# Reading a Minibinder Interface on a CarD-like Domain, One Mutation at a Time

The target is a CarD-like/TRCF RNAP-interacting domain-containing protein from Actinomycetales bacterium, and the sequence here may be one domain of it. Proteins of the CarD family bind bacterial RNA polymerase and influence transcription.

Target sequence: MELFQGQVVAHPHHGPARVTGFTERKIKGEVMRYARLEVKGTGMVVGIPVDRAEEIGVRALLDGEETNRLFAILVDESGPEEKGWSRRIKAEIQLLRSGDMFKIAGMVRDLTRRQEERGLSLAEKDLLRDASQPLVNEVALCLEVTPEEAQKIVDAAIIERDLPETVVVEQVAKAV

The site is mostly a strand surface with two characters. One part is basic: R25, K26 and R36 lie in strands, K28 and R52 in loops. The other is largely nonpolar: I27, M44, V45, V46, I48 and P49, with the aromatic Y34 close by and G47 leaving a bare stretch of backbone.

The binder is a 72-residue minibinder.

Starting design: MREEIYEKLLDKLIEIAEELDKEGKIDISNFSYYYETDLTKNGKLIYRVHIAVKDKNGKPVKIILEAEVEEQ

It meets the target with its first helix, the loop after it and its first strand. On the helix, binder E3, E7 and D21 form salt bridges with target R36, R25 and K28, while binder E18 hydrogen-bonds to the backbone of K28. Binder L10 and I14 lie against target R25 and I27. In the loop, I28, N30 and F31 cover target I27, K28, R52 and Y34. On the strand, binder Y33 and Y35 pair backbone to backbone with target G47 and V45, and binder Y34 sits over M44 and V46.

All structures and binding outcomes here are computed from predicted interfaces; nobody has measured them in the laboratory.

## E to Y at position 3, F to E at position 31

Both mutations fall at the interface. Binder E3, on the helix, forms a salt bridge with target R36. Binder F31, in the loop, rests on target I27 and Y34, and its backbone hydrogen-bonds to Y34.

This candidate comes out far behind the starting design in the prediction, so the starting design remains the working design. The model finds no reliable placement for the new side chains. A likely factor is the charge that E31 brings to a spot where a nonpolar ring had covered I27 and Y34, though the change at position 3 may also contribute.

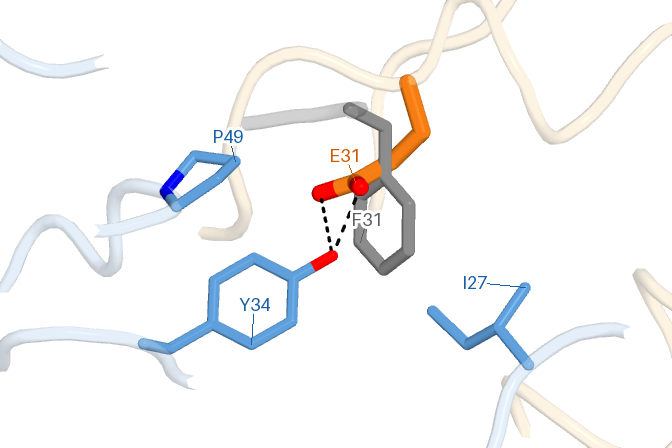
F to E at position 31, with the old side chain in gray, the new one in orange and target residues I27, Y34 and P49 in blue. The close-ups each come from a single predicted structure, whose polar contacts are dashed; some don't hold up in repeat predictions, and the text doesn't count them.

## K to E at position 12, S to T at position 32

Binder K12 is on the helix and has no lasting contact with the target. Binder S32 opens the first strand and only grazes target G47, I48 and P49.

The pair is predicted to improve binding, and both mutations are carried into the working design. T32 now rests on target I48, while E12 still touches nothing. Nearby, binder D11 gains a salt bridge with target R25, as binder Y33 gives up its hydrogen bond and side-chain contact with that arginine. Threonine's extra methyl group probably suits nonpolar I48, but the two mutations are not separated here.

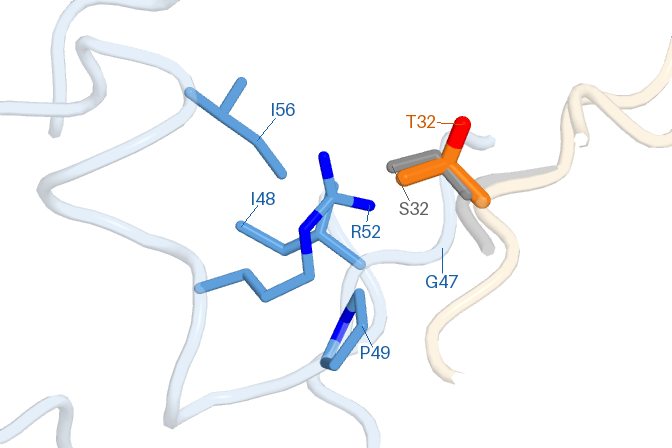
S to T at position 32, beside target residues G47, I48, P49 and R52.

## I to F at position 28, Y to N at position 34

Binder I28, in the loop, covers target I27 and K28. Binder Y34, on the strand, lies against target V46.

In the prediction this candidate falls behind the working design, which stays unchanged. F28 keeps its contact with I27 but loses K28, and N34 still reaches V46. Asparagine is smaller and more polar than tyrosine, so it may be a weaker partner for a valine; the change at position 28 could matter as well.

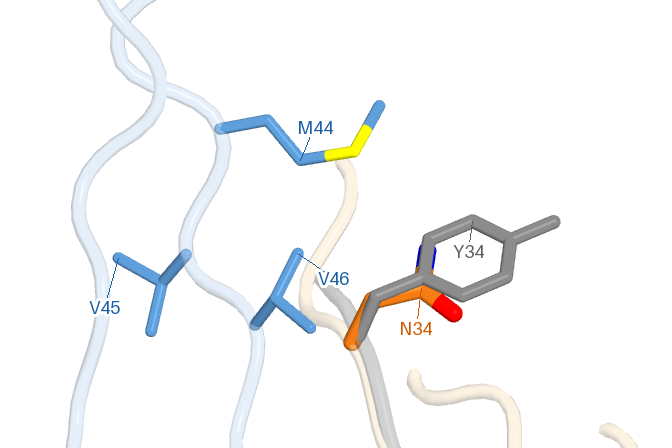
Y to N at position 34, facing target residues M44, V45 and V46.

## D to E at position 21, F to I at position 31

Binder D21, near the end of the helix, forms a salt bridge with target K28. Binder F31 touches target I27 and Y34 and holds Y34 through a backbone hydrogen bond.

Binding is predicted to be impaired, and neither mutation is kept. E21 preserves the salt bridge. I31 retains the backbone hydrogen bond but loses the side-chain contacts with both I27 and Y34, which may explain much of the setback. Around target R25, binder Y33 regains its hydrogen bond and contact while D11 loses its salt bridge.

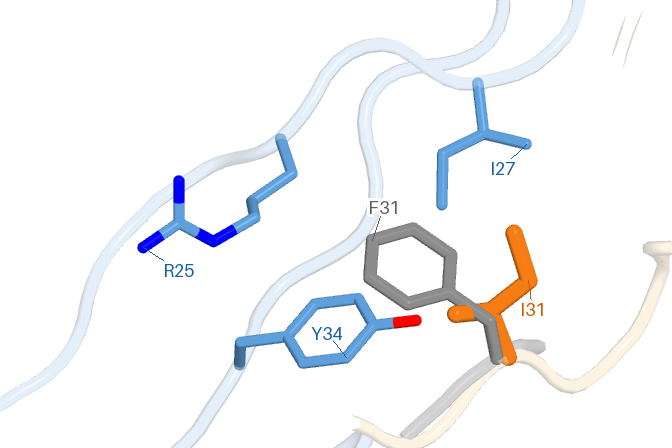
F to I at position 31, near target residues R25, I27 and Y34.

## N to L at position 30, T to P at position 32, Y to F at position 47

Binder N30 lies in the loop against target R52 and also hydrogen-bonds to it through its backbone. Binder T32 rests on target I48. Binder Y47, on the second strand, has no lasting contact.

The candidate comes out behind in the prediction, leaving the working design as it was. L30 actually reaches more of the target, touching M32, P49 and R52 with its backbone bond intact. P32, however, loses its hold on I48 and merely grazes G47, P49 and R52, and binder F31 slips off target Y34. Those losses are the likelier cause, though three mutations at once leave the blame shared.

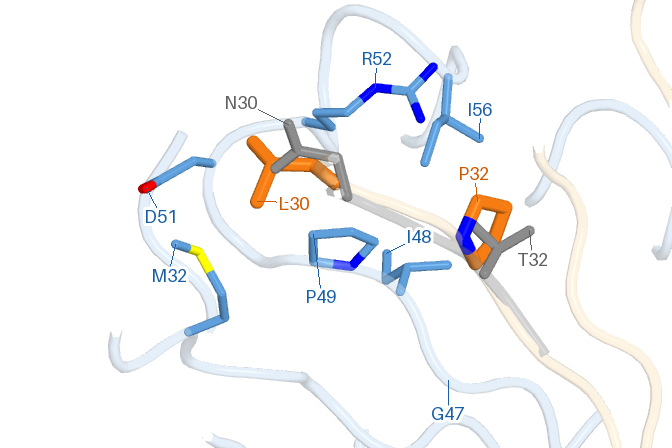
N to L at position 30 and T to P at position 32, with target residues M32, I48, P49 and R52 among those drawn.

## E to K at position 12, H to N at position 50

Binder E12, on the helix, and H50, on the second strand, both lack lasting contacts with the target. The first mutation restores the residue that the starting design had at position 12.

The prediction places this candidate level with the working design, and neither mutation is adopted. K12 and N50 also touch nothing, which fits the result. It hints that the earlier change at position 12 added little by itself.

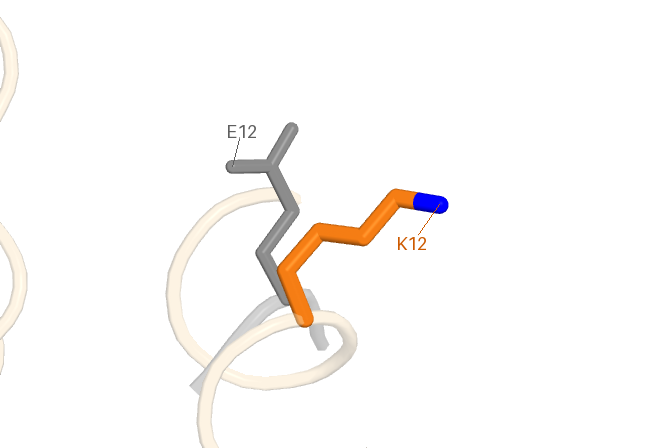
E to K at position 12, where no target residue is close enough to be drawn.

## N to G at position 30, K to A at position 62

Binder N30 offers target R52 both a side-chain contact and a backbone hydrogen bond. Binder K62, on the third strand, has no lasting contact.

This candidate comes out ahead in the prediction, and both mutations join the working design. G30 gives up the side-chain contact but keeps the hydrogen bond, as it can, because that bond belongs to the backbone. A62 touches nothing. The contacts show why little is lost, but not why binding is predicted to improve.

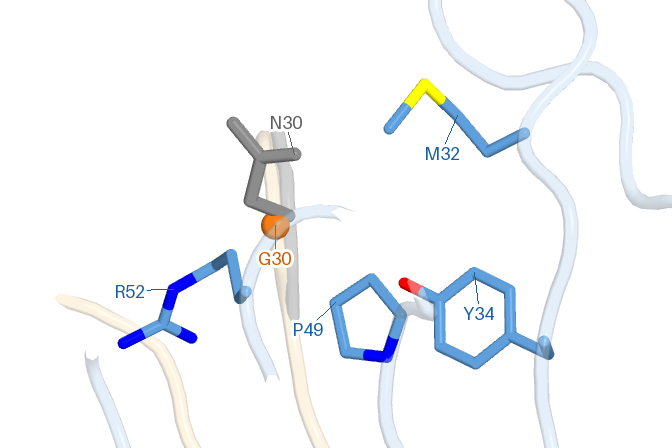
N to G at position 30, near target residues M32, Y34, P49 and R52.

## I to L at position 14, Y to Q at position 34, Y to N at position 35

Binder I14, on the helix, grazes target R25 and I27. On the strand, binder Y34 covers target M44 and V46, while binder Y35 pairs with the backbone of V45 and lies against its side chain.

Together the three mutations are predicted to impair binding, so the working design does not change. N35 keeps both kinds of contact with V45. L14 loses I27, Q34 loses M44, and the salt bridge between binder D11 and target R25 disappears. Polar glutamine is probably a poor match for nonpolar M44, although the other changes may weigh too.

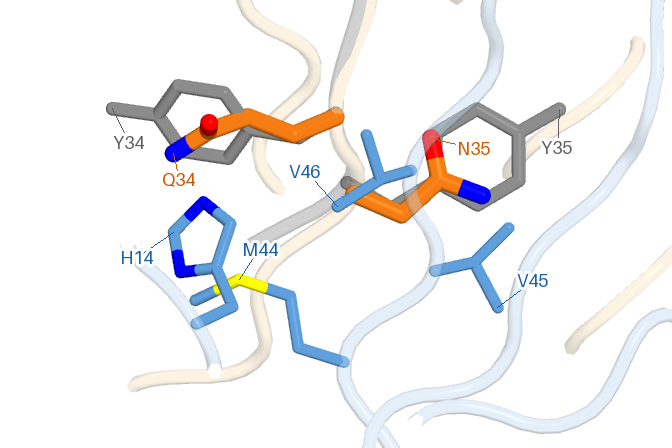
Y to Q at position 34 and Y to N at position 35, with target residues H14, M44, V45 and V46.

## F to W at position 31, Y to F at position 33

Binder F31 covers target I27 and Y34, with its backbone bond to Y34. Binder Y33 touches target Y34 and G47 and pairs with the backbone of G47.

The prediction puts this candidate far behind, and the working design stands. No dependable arrangement emerges for either new residue. Tryptophan's greater bulk at position 31 is one possible cause; the loss of tyrosine's hydroxyl at position 33 is another, and the result cannot tell them apart.

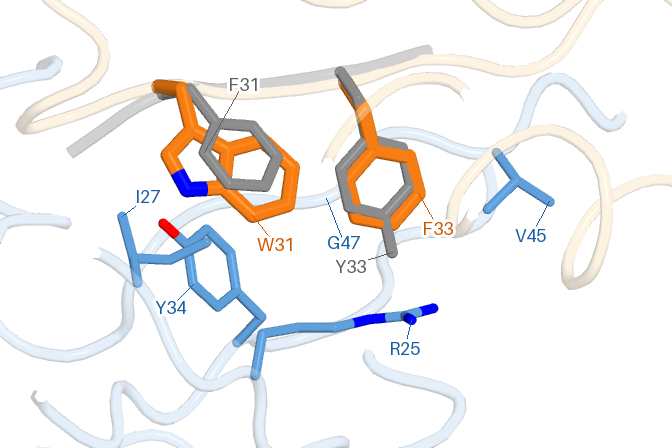
F to W at position 31 and Y to F at position 33, with target residues R25, I27, Y34 and G47 among those drawn.

## E to L at position 3, F to L at position 31

Binder E3 contributes the salt bridge with target R36, and binder F31 its contacts with I27 and Y34.

Predicted binding is about the same as for the working design, which is retained. L3 only grazes R36, its salt bridge gone. L31 stays on I27 and keeps the backbone bond to Y34. Elsewhere, binder Y34 gains a contact with target H14 and binder E36 one with target M44. These gains may offset the lost salt bridge, while leucine remains a nonpolar partner for I27.

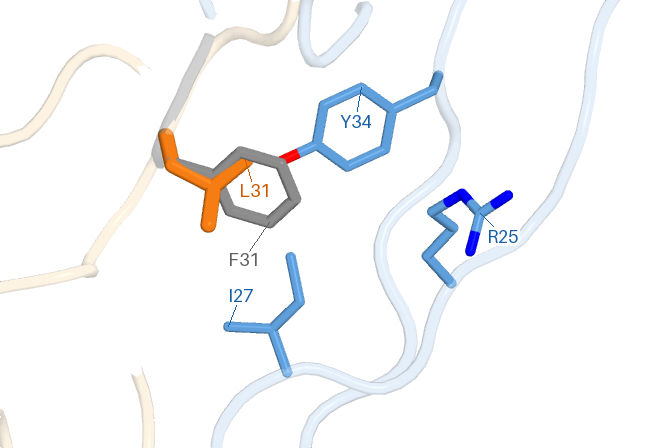
F to L at position 31, near target residues R25, I27 and Y34.

## F to M at position 31, T to S at position 40, A to H at position 52

Of these three binder residues, only F31 meets the target, at I27 and Y34. T40, on the first strand, and A52, on the second, have no lasting contact.

The candidate and the working design are nearly tied in the prediction, and the mutations are not carried forward. M31 loses I27 but keeps both its side-chain contact and its backbone bond with Y34. S40 and H52 touch nothing. At target R25, binder Y33 gains a hydrogen bond and contact as D11 loses its salt bridge. Methionine is also large and nonpolar, which probably lets it stand in for phenylalanine.

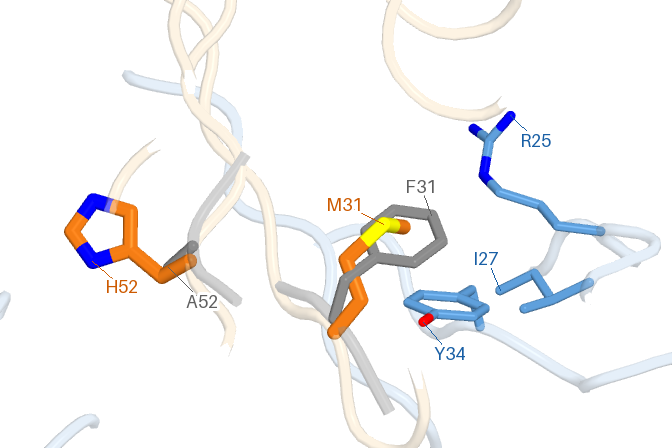
F to M at position 31 and A to H at position 52, with target residues R25, I27 and Y34.

## K to R at position 8, A to V at position 67

Binder K8, on the helix, and A67, on the third strand, have no lasting contact with the target.

Neither helps nor harms noticeably: the pair is predicted to bind about as well as the working design, which stays in place. R8 and V67 remain out of contact, and arginine keeps lysine's positive charge, so little change is to be expected.

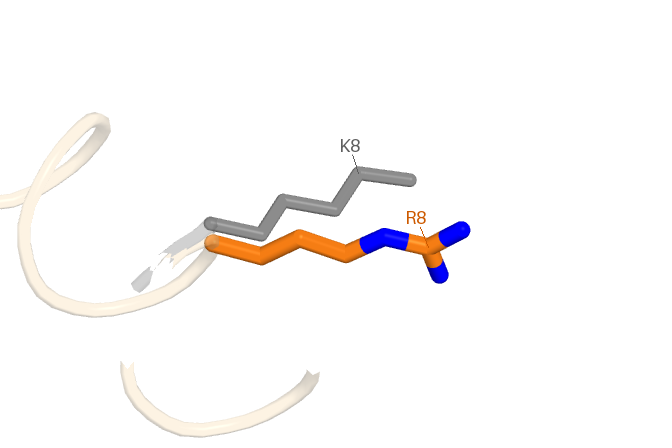
K to R at position 8, where no target residue is close enough to be drawn.

## I to V at position 14, E to S at position 18, Y to R at position 33

Two mutations are on the helix, where binder I14 grazes target R25 and I27 and binder E18 grazes K26, I27 and K28. The third is on the strand, where binder Y33 touches target Y34 and G47 and pairs with the backbone of G47.

This candidate is predicted to bind far less well, and the working design is kept. None of the three new residues is placed with confidence. R33 brings a positive charge close to target R25, so repulsion is a reasonable suspect, but the other two mutations cannot be cleared.

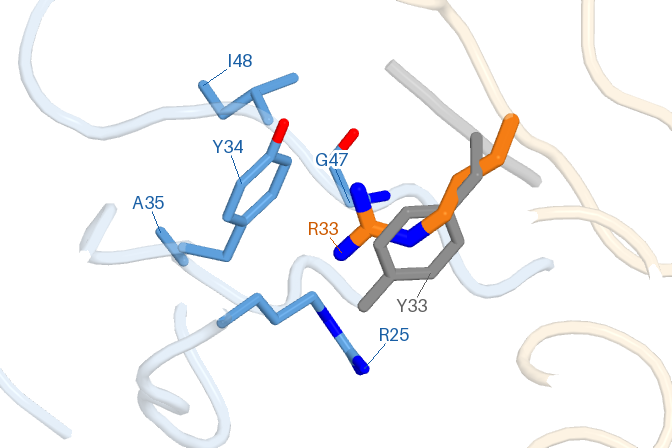
Y to R at position 33, laid onto the earlier design's pose, with target residues R25, Y34, G47 and I48 among those drawn.

## I to W at position 28, Y to I at position 35

Binder I28 covers target I27 and K28 from the loop. Binder Y35 pairs with the backbone of target V45 and rests on its side chain.

Far behind in the prediction, this candidate leaves the working design untouched. The model settles on no convincing position for W28 or I35. Tryptophan is much larger than isoleucine and may not fit over I27 and K28, but the loss of the tyrosine could be just as important.

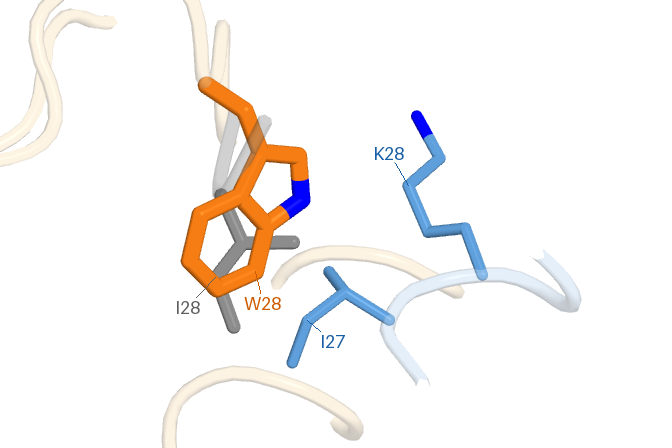
I to W at position 28, laid onto the earlier design's pose, with target residues I27 and K28.

## Y to I at position 34, V to A at position 53

Binder Y34 lies over target M44 and V46. Binder V53, on the second strand, has no lasting contact.

The prediction shows no clear difference from the working design, so neither mutation is taken up. I34 keeps M44 and loses V46, while A53 touches nothing. Binder I14 gains a firmer contact with target I27, and at R25 binder Y33 again takes over from D11. Isoleucine is nonpolar, which probably suits M44.

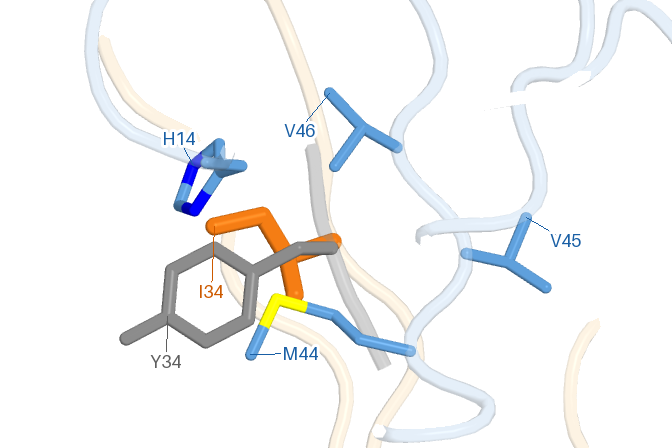
Y to I at position 34, with target residues H14, M44, V45 and V46.

## I to T at position 64, A to V at position 67

Binder I64 and A67 are both on the third strand, without lasting contacts.

Predicted binding is essentially unchanged, and the working design remains. T64 and V67 do not reach the target either, which is consistent with the small effect.

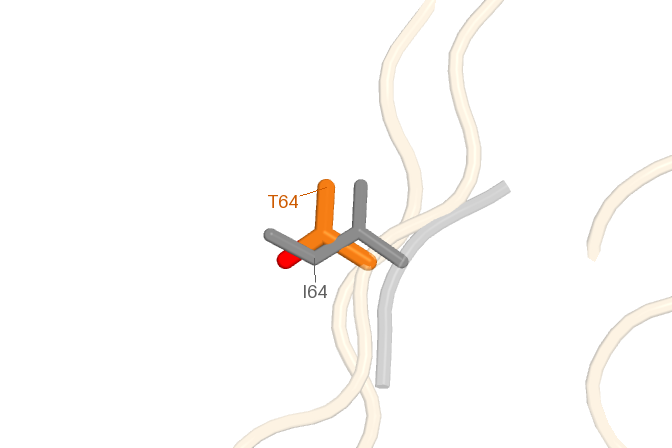
I to T at position 64, where no target residue is close enough to be drawn.

## I to Y at position 14, Y to R at position 33

Binder I14 grazes target R25 and I27. Binder Y33 touches target Y34 and G47 and pairs with the backbone of G47.

The mutations are predicted to impair binding severely, and the working design is kept. Again, neither new residue has a trustworthy placement. As before, R33 would set a positive charge near target R25, a plausible source of repulsion, though Y14 may share the blame.

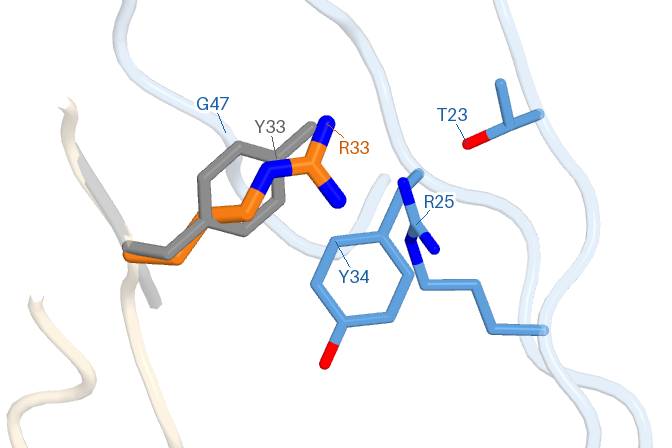
Y to R at position 33, laid onto the earlier design's pose, with target residues T23, R25, Y34 and G47.

## F to M at position 31, Y to I at position 34, L to K at position 65

Binder F31 covers target I27 and Y34, and binder Y34 covers target M44 and V46. Binder L65, on the third strand, has no lasting contact.

This candidate comes out ahead of the working design in the prediction, and all three mutations are carried forward. M31 keeps target Y34 through its side chain and backbone, I34 keeps M44, and K65 touches nothing. Binder Y33 and Y35 both hydrogen-bond to target R25, while D11 loses its salt bridge there. The added polar partners for R25 may help, but the gain cannot be assigned to any one mutation.

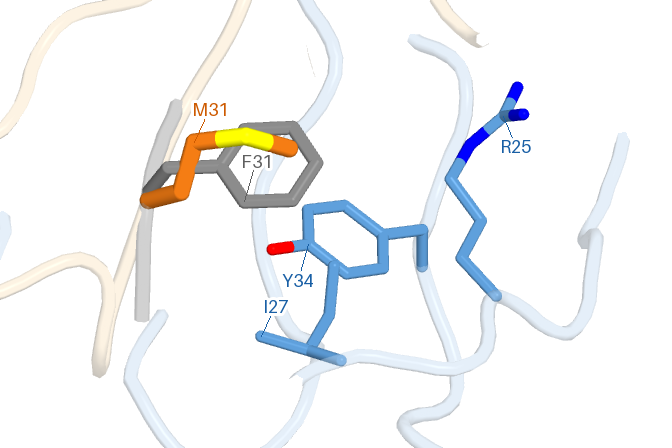
F to M at position 31, near target residues R25, I27 and Y34.

## The best design

The last candidate is the overall best, predicted to bind far better than the starting design. It carries E12, G30, T32, M31, I34, A62 and K65.

Final design: MREEIYEKLLDELIEIAEELDKEGKIDISGMTYIYETDLTKNGKLIYRVHIAVKDKNGKPVAIIKEAEVEEQ

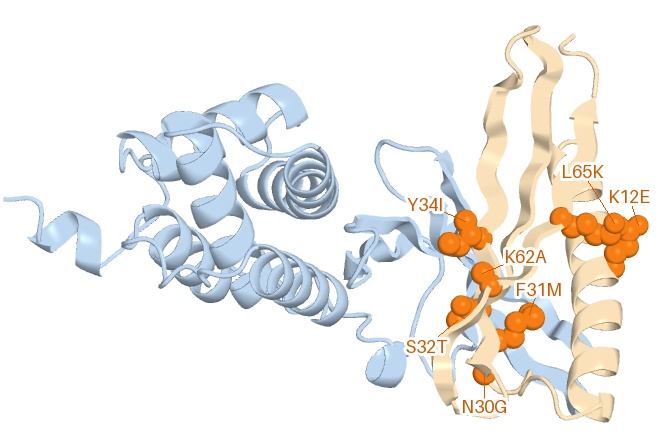
The whole final complex, with the target in pale blue, the binder in pale orange and the side chains that differ from the start as orange spheres.

## What this target wants from a binder

The predictions favor a helix that presents acidic residues to the basic part of the site. In the final model, binder E3, E7 and D21 pair with target R36, R25 and K28, and E18 also holds K28. Not every pair seems essential: losing the one at position 3 is tolerated when leucine replaces both E3 and F31. E7 was never varied. L10 and I14 add nonpolar cover, but changes at 14 were tried only alongside others.

In the loop, isoleucine at position 28 is favored over the larger aromatics tried, with the caution that each came with a second mutation. Position 30 mainly needs its backbone bond to target R52, and glycine supplies that. Position 31 favors a nonpolar side chain that keeps a hold on target I27 or Y34: phenylalanine, leucine and methionine all serve, while glutamate, tryptophan and isoleucine appear in weaker candidates.

On the strand, threonine at 32 suits target I48, and the candidate with proline there falls behind. Tyrosine at 33 is the safest choice, since both candidates with arginine fare far worse. Position 34 favors tyrosine or isoleucine over the polar asparagine and glutamine, in keeping with target M44 and V46. Tyrosine at 35 pairs with V45 and can also reach R25.

The clearest things to avoid are a positive charge facing R25 and polar side chains over the nonpolar patch. Positions that never touch the target, such as 8, 12, 64 and 67, appear to matter little when changed.